Scientist: The target is the YueH-like protein from Bacillaceae: MKTRKSVVDGHELKIFLHENKKEELVLIAIPELEWSYALTYEEISNDFALLTESRMKERGIDSHEAAGFALRLLQWIREM

The starting antibody Fv, with heavy (HC) and light (LC) chains each numbered sequentially, is: VH: EVTLKESGPALVKPTQTLTLTCTFSGFSLNNGGVYVGWIRQPPGKALEWLANILSSDIKYYNPSLKNRLTISKDTSKNQVVLTMTNMDPVDTATYYCARGELLAFDVWGQGTMVTVSS VL: DIQMTQSPSSLSASVGDRVTITCLASEDIYDELAWYQQKPGKAPKLLIYAADKLQSGVPSRFSGSGSGTDYTLTISSLQPEDFATYYCQQTNLTKTTFGGGTKVEIK

Computed backbone of the complex, before any changes:
Amino acid sequence: MKTRKSVVDGHELKIFLHENKKEELVLIAIPELEWSYALTYEEISNDFALLTESRMKERGIDSHEAAGFALRLLQWIREM
Amino acid sequence: EVTLKESGPALVKPTQTLTLTCTFSGFSLNNGGVYVGWIRQPPGKALEWLANILSSDIKYYNPSLKNRLTISKDTSKNQVVLTMTNMDPVDTATYYCARGELLAFDVWGQGTMVTVSS
Amino acid sequence: DIQMTQSPSSLSASVGDRVTITCLASEDIYDELAWYQQKPGKAPKLLIYAADKLQSGVPSRFSGSGSGTDYTLTISSLQPEDFATYYCQQTNLTKTTFGGGTKVEIK
Repeated sequence: MKTRKSVVDGHELKIFLHENKKEELVLIAIPELEWSYALTYEEISNDFALLTESRMKERGIDSHEAAGFALRLLQWIREM
Repeated sequence: EVTLKESGPALVKPTQTLTLTCTFSGFSLNNGGVYVGWIRQPPGKALEWLANILSSDIKYYNPSLKNRLTISKDTSKNQVVLTMTNMDPVDTATYYCARGELLAFDVWGQGTMVTVSS
Repeated sequence: DIQMTQSPSSLSASVGDRVTITCLASEDIYDELAWYQQKPGKAPKLLIYAADKLQSGVPSRFSGSGSGTDYTLTISSLQPEDFATYYCQQTNLTKTTFGGGTKVEIK
């Protein structure tokens, strides 16, 4: 399991990432957003970045900061 | 093949507004994950970032210049446009547009030289 | 605003030398850093993204390292075609900042 940290619009986020190769998925948890997701390899796409951005906006995170973080999260997933 | 090309005037007078167009091909600014940015470089000096525009139309500006800059896109023409108001001789530079992907500028245009003088 | 301090501003080295260029951020940038090479009269070329990831088509003698505020570009064995100015860039979309550049000259 990998852990990442980021500060987004003044919010400190801890991101937990776990790849399960047998099940062909990535588990994502971001406690500060009260959000977790089981992302299949087929779902790794720009649509997931948009979903991430939407969740952050629901938590009152500035849209410019949210868009930047969503791209960063997608990059971290692709690196696995 | 991904390409970008800058176009606009080579000479601008002080106080005028500069308009630059970036025309690109080989990718679309309709999908998340990509953006286009503008960067300038005065002769013999360092690179200076100016602005970014995302496929979602979210815009980012260099804070020291934000009151002078406007960035926009026309996705049907594969174009990004930068305007910069109240030009001054210190704004003389080569202006680049570039594609952003993976949070880096992975493809750059050749640049266009803009001289600001009377 | 994040300040990016790049050092040295210039250096001279011989073919085959190991060259190290540093980039210091004024605050933690969480590996959001890219390195570019620029030759005279040409646009910059991406070498390294995400602090340590090699861009496709870039020779393996180039590598990036570092974390937090301190980042390094290394050329393991300098080649004649590596004459250029090198720039680091903090790549956060809201705080994009370039370093001042490092000119590499062959002795």

Colleague: Every structure here is predicted, and every binding outcome is computed from those structures rather than measured.

Scientist: What happens with LC E32R plus LC N92S?

Colleague: LC E32 in CDR-L1 forms a salt bridge with target R72, which LC N92 in CDR-L3 only grazes. Predicted affinity falls sharply, and the mutant has no reliable pose. Facing arginine with arginine probably causes repulsion, though the two replacements aren't separated.

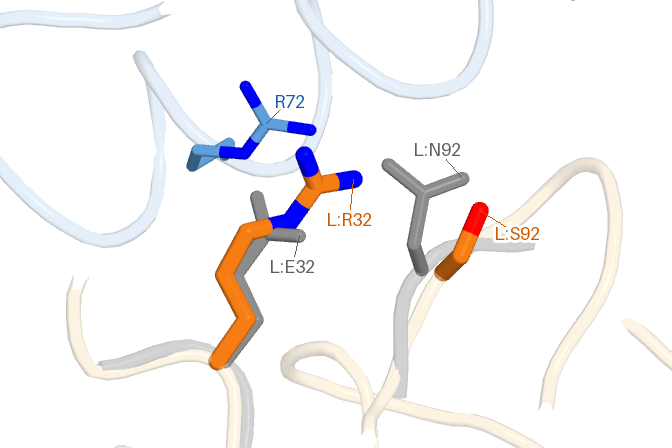
LC E32R and N92S overlaid on the earlier pose near target R72, with old side chains gray, new ones orange and target residues blue. Throughout, dashed lines are the polar contacts of just the one model drawn; the discussion ignores those that don't recur across predictions.

Scientist: And HC G32K, in CDR-H1?

Colleague: The glycine's backbone hydrogen-bonds to target N46. This mutant scores below the start and can't be placed with confidence. A positive charge may be unwelcome here.

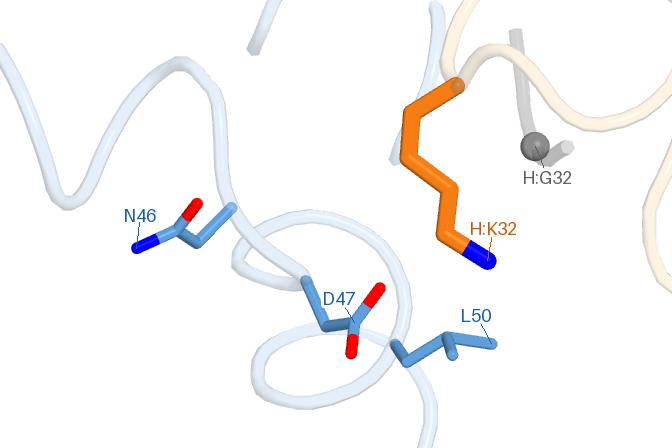
HC G32K with target N46, D47 and L50.

Scientist: Suppose HC I58N is paired with LC E32W?

Colleague: HC I58 in CDR-H2 rests against target S63 and H64, while LC E32 pairs with target R72. The combination is predicted to bind worse, and its pose is uncertain. Losing either the nonpolar packing or the salt bridge could be responsible.

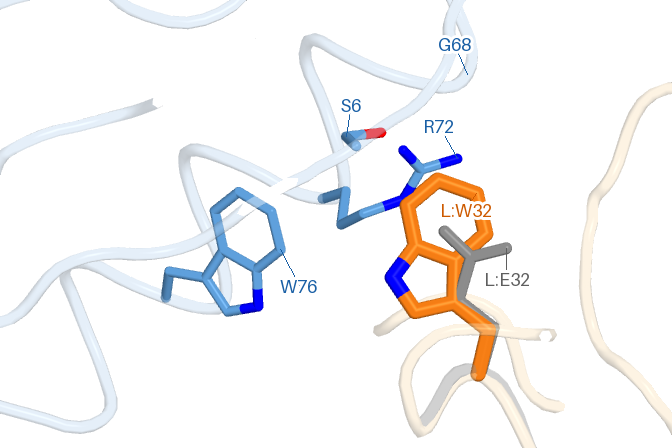
LC E32W overlaid on the earlier pose, with target S6, G68, R72 and W76.

Scientist: How about HC G32A with LC L93P?

Colleague: HC G32 has that backbone bond to target N46, and LC L93 in CDR-L3 lies against target L71. Predicted affinity rises greatly, making this the current lead. The proline keeps the L71 contact, and the alanine brushes target N46, A49, L71 and L74. Packing also appears between HC L102 and target L74, HC L103 and target Q75, and LC Y30 and target S6. Both replacements restrict backbone motion and may settle the loops, but neither can take sole credit.

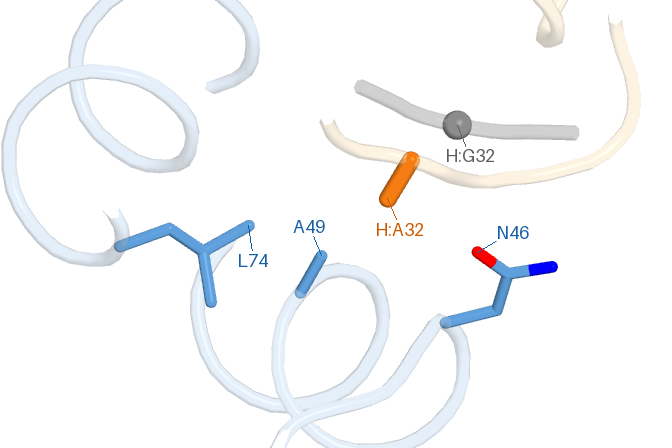
HC G32A with target N46, A49 and L74.

Scientist: With those carried forward, what does HC L102I do?

Colleague: This CDR-H3 leucine sits against target L74, Q75 and R78. The modelled interaction gets weaker. Isoleucine retains only Q75, HC E101 loses its salt bridge to target R78, and HC L103 leaves target L71. New light-chain contacts with target R4 and W76 don't compensate. Branching nearer the backbone seems to fit this site poorly.

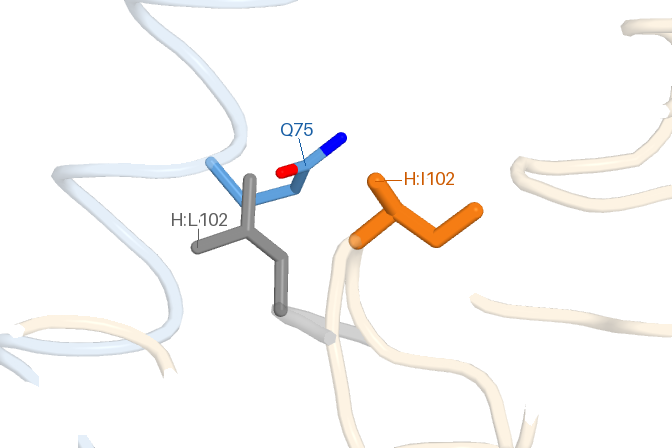
HC L102I beside target Q75, with the old binder overlaid on the new pose.

Scientist: Further along that loop, what about HC A104N?

Colleague: The alanine has no consistent contact with the target. The replacement is predicted to be advantageous and joins the current lead. Asparagine hydrogen-bonds to target Q75, so its amide plausibly reaches a polar partner that a methyl group cannot use.

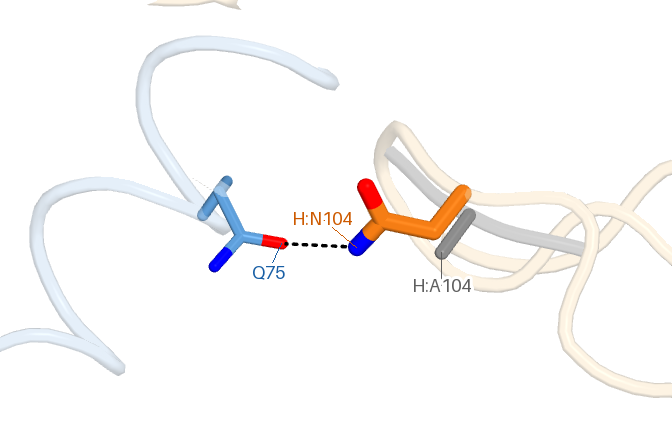
HC A104N with target Q75.

Scientist: How does HC L102H compare?

Colleague: The leucine still touches target L74, Q75 and R78. With histidine, predicted affinity falls. The ring keeps L74 and Q75 but misses R78, and the HC E101 salt bridge disappears again. LC K53 also comes near the similarly charged target K2. Leucine's shape may help hold R78 where the glutamate can reach it.

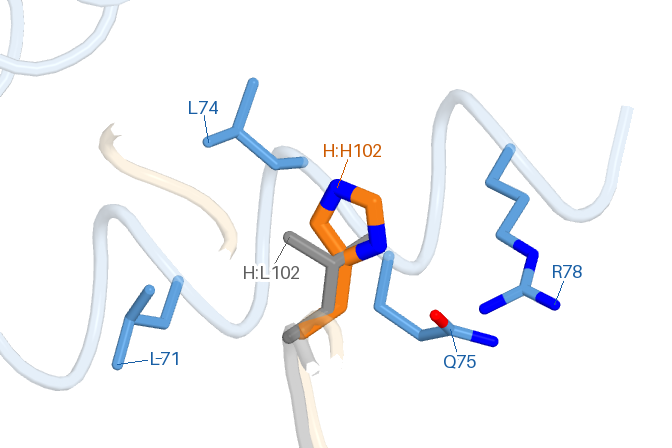
HC L102H among target L71, L74, Q75 and R78.

Scientist: And next door, HC L103V?

Colleague: That leucine contacts target L71, R72 and Q75. The mutant scores above the current lead and takes its place. Valine keeps R72 and Q75, while LC N92 and P93 gain packing against target R72, and LC E32 moves its packing from R72 to target W76. HC A32 loses a backbone bond to target N46, and LC Y30 leaves target S6. The shorter side chain perhaps lets the light chain sit more snugly on the helix.

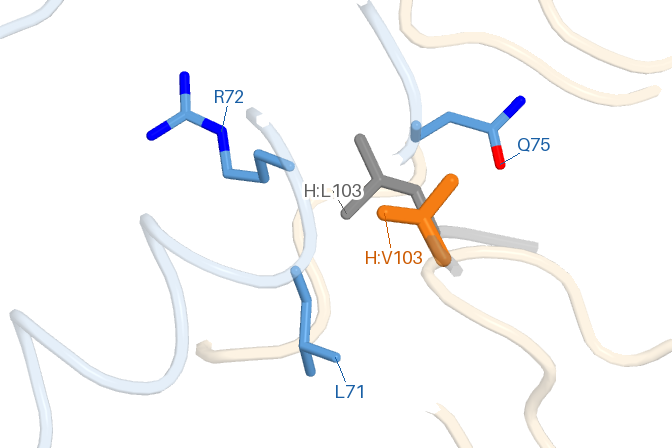
HC L103V with target L71, R72 and Q75.

Scientist: What comes of LC E32W together with LC A50K?

Colleague: LC E32 now salt-bridges target R72 and both touches and hydrogen-bonds to target W76. LC A50 in CDR-L2 meets target E79. The pair is predicted to be damaging. Tryptophan lies against target R72, Q75 and W76, and lysine forms a salt bridge with E79, but LC P93 loses R72. The glutamate's polar bonds may be worth more than these gains, although either replacement could be at fault.

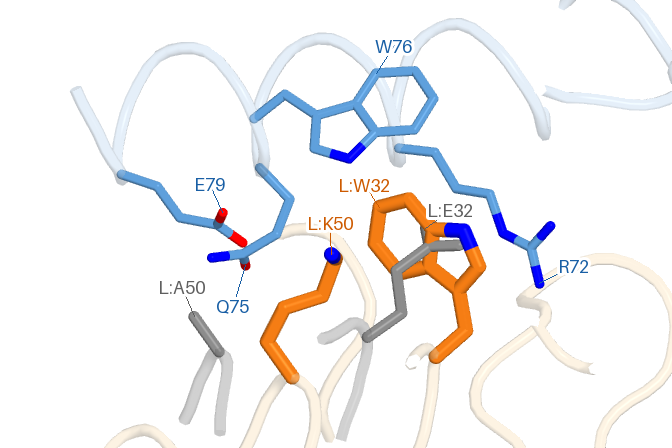
LC E32W and A50K with target R72, Q75, W76 and E79.

Scientist: Back in CDR-H1, what about HC A32V?

Colleague: The alanine rests on target N46. Valine is predicted to be tolerated, with no clear gain, so alanine stays. The larger side chain adds a contact with target L50, which apparently contributes little.

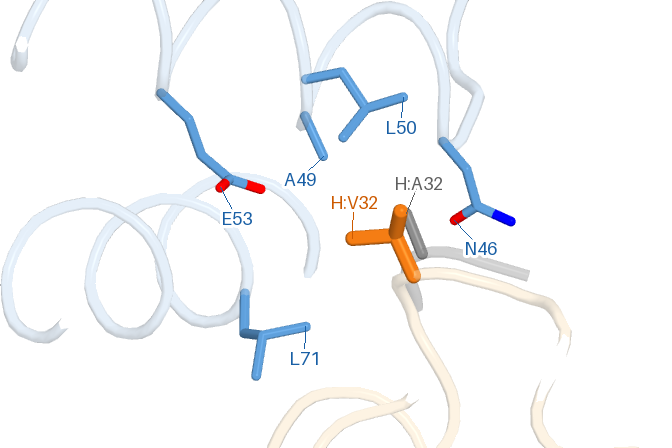
HC A32V with target N46, A49, L50, E53 and L71.

Scientist: And an aromatic ring there, HC A32F?

Colleague: Against alanine and its N46 contact, this mutant scores about level and isn't kept. Phenylalanine makes a backbone hydrogen bond to target N46 and spreads across N46, A49, A70, L71 and L74. The contacts don't explain why so much extra packing brings no benefit.

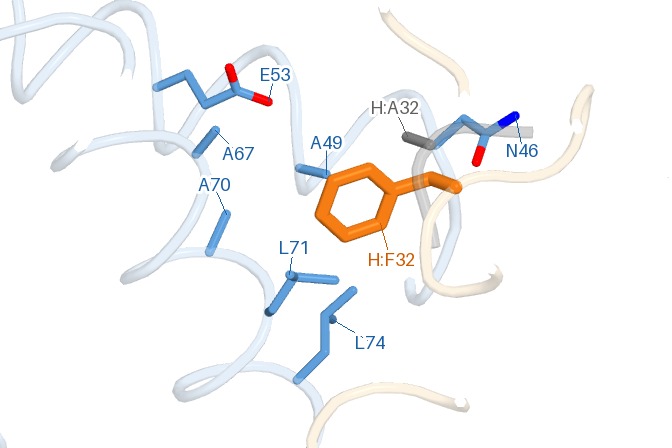
HC A32F with target residues including N46, A49, A70, L71 and L74.

Scientist: What does HC Y35D do in the same loop?

Colleague: The tyrosine leans on target L71. The modelled interaction gets much weaker. Aspartate finds no lasting partner and the pose shifts: HC L102 loses target L74 and R78, and HC I58 loses target H64. HC K59 gains a backbone bond to H64, and LC Y30 picks up target R4 and K5. The ring probably helps seat the antibody on a nonpolar patch that a small acid cannot cover.

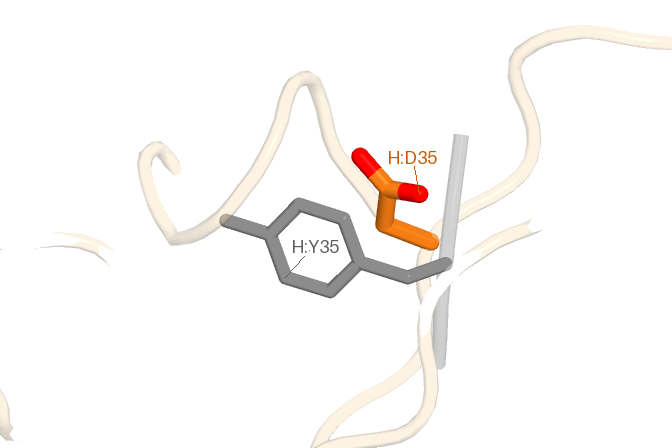
HC Y35D, with the old binder overlaid on the new pose.

Scientist: How does aspartate fare in CDR-H3, as HC V103D?

Colleague: The valine nestles against target R72 and Q75. This mutant is predicted to bind far worse. Despite the nearby arginine, aspartate makes no stable contact, and LC P93 loses R72, though HC A32 regains its backbone bond to target N46. The site likely needs nonpolar packing, and stripping water from an unpaired charge is costly.

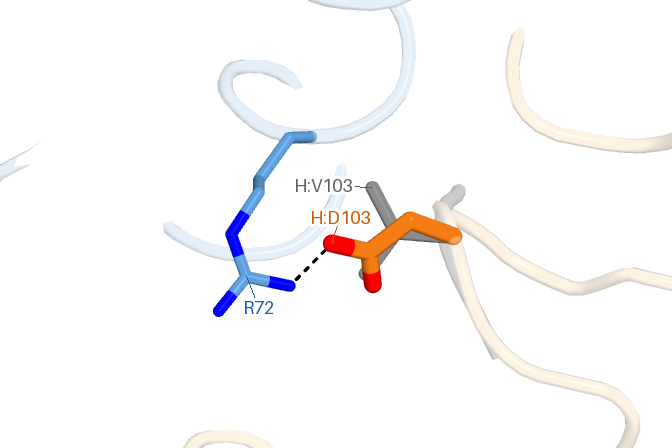
HC V103D near target R72, with the old binder overlaid on the new pose.

Scientist: What about the framework replacement LC Y49R?

Colleague: The tyrosine only skims target Q75. Predicted affinity is essentially unchanged, and the current lead stands. Arginine forms a salt bridge with target E79, but competition from water may cancel the benefit.

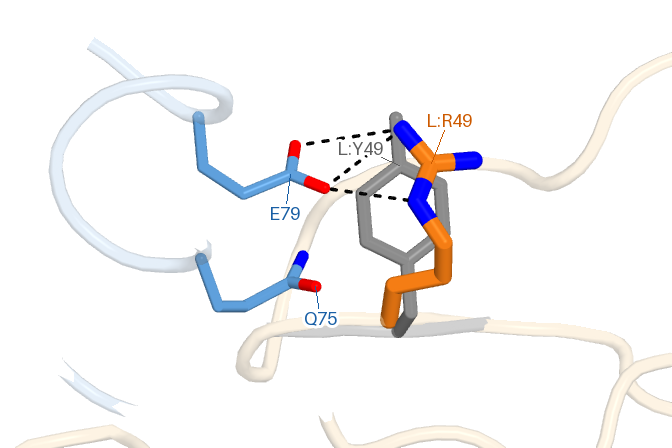
LC Y49R with target Q75 and E79.

Scientist: And the polar replacement HC A32Q?

Colleague: Alanine's partner is still target N46. The modelled interaction is about as strong as before, so alanine remains. Glutamine hydrogen-bonds to the backbone of target I44, S45, F48 and A49, and touches A49. This position seems to accept quite different uncharged side chains without rewarding their extra contacts.

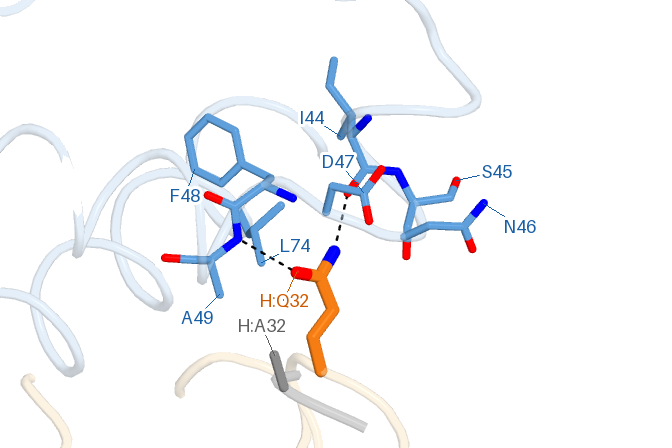
HC A32Q with target residues including I44, S45, N46, F48 and A49.

Scientist: What if HC V103L is combined with LC P93I?

Colleague: HC V103 touches target R72 and Q75, and LC P93 touches target L71 and R72. The mutant scores below the current lead. Leucine adds L71 and a backbone bond to Q75, isoleucine meets target G68 and L71, and HC A32, K59 and N104 gain hydrogen bonds. However, LC E32, A50 and N92 lose their packing against target W76, E79 and R72, respectively. That fits the idea that valine helps seat the light chain, but removing the proline may matter too.

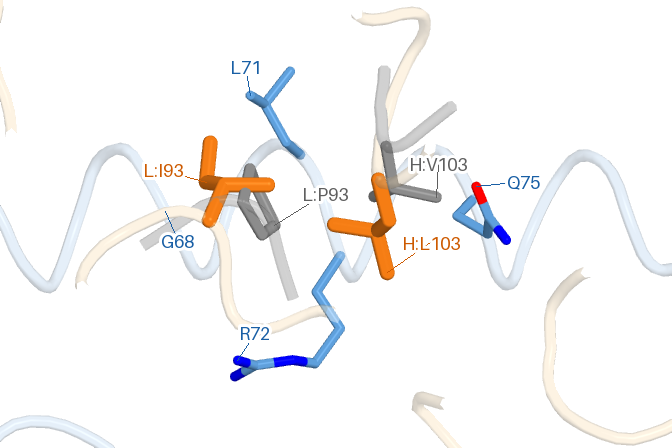
HC V103L and LC P93I with target G68, L71, R72 and Q75.

Scientist: Which design ranks highest overall?

Colleague: The one carrying HC G32A, HC L103V, HC A104N and LC L93P, which is predicted to bind far better than the start: VH: EVTLKESGPALVKPTQTLTLTCTFSGFSLNNAGVYVGWIRQPPGKALEWLANILSSDIKYYNPSLKNRLTISKDTSKNQVVLTMTNMDPVDTATYYCARGELVNFDVWGQGTMVTVSS VL: DIQMTQSPSSLSASVGDRVTITCLASEDIYDELAWYQQKPGKAPKLLIYAADKLQSGVPSRFSGSGSGTDYTLTISSLQPEDFATYYCQQTNPTKTTFGGGTKVEIK

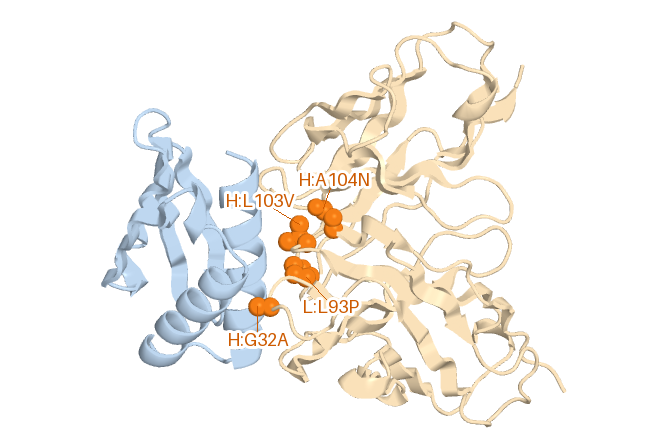
The final complex, with the target pale blue, the binder pale orange and side chains that differ from the start as orange spheres.

Scientist: So what does this target want from a binder?

Colleague: The predictions favor well-fitted nonpolar packing along the target's helical stretch from H64 to E79, supported by acids facing its arginines. HC Y35, HC L54 and LC P93 gather around target L71, while HC I58 and Y60 hold the H64 end. At HC 102, leucine is preferred to isoleucine or histidine, and at HC 103, valine is preferred to leucine. LC E32 pairs with target R72, and HC E101 with target R78.

Asparagine is favored over alanine at HC 104, although its bond to target Q75 doesn't persist in the final model. HC A32 and LC P93 are favored as a pair, and HC 32 also accepts larger uncharged residues. The predictions argue against lysine there, against aspartate at HC 35 or HC 103, and probably against replacing LC E32, though that evidence comes only from double mutants. Extra contacts around target N46 or a salt bridge to target E79 bring no clear rise in predicted affinity.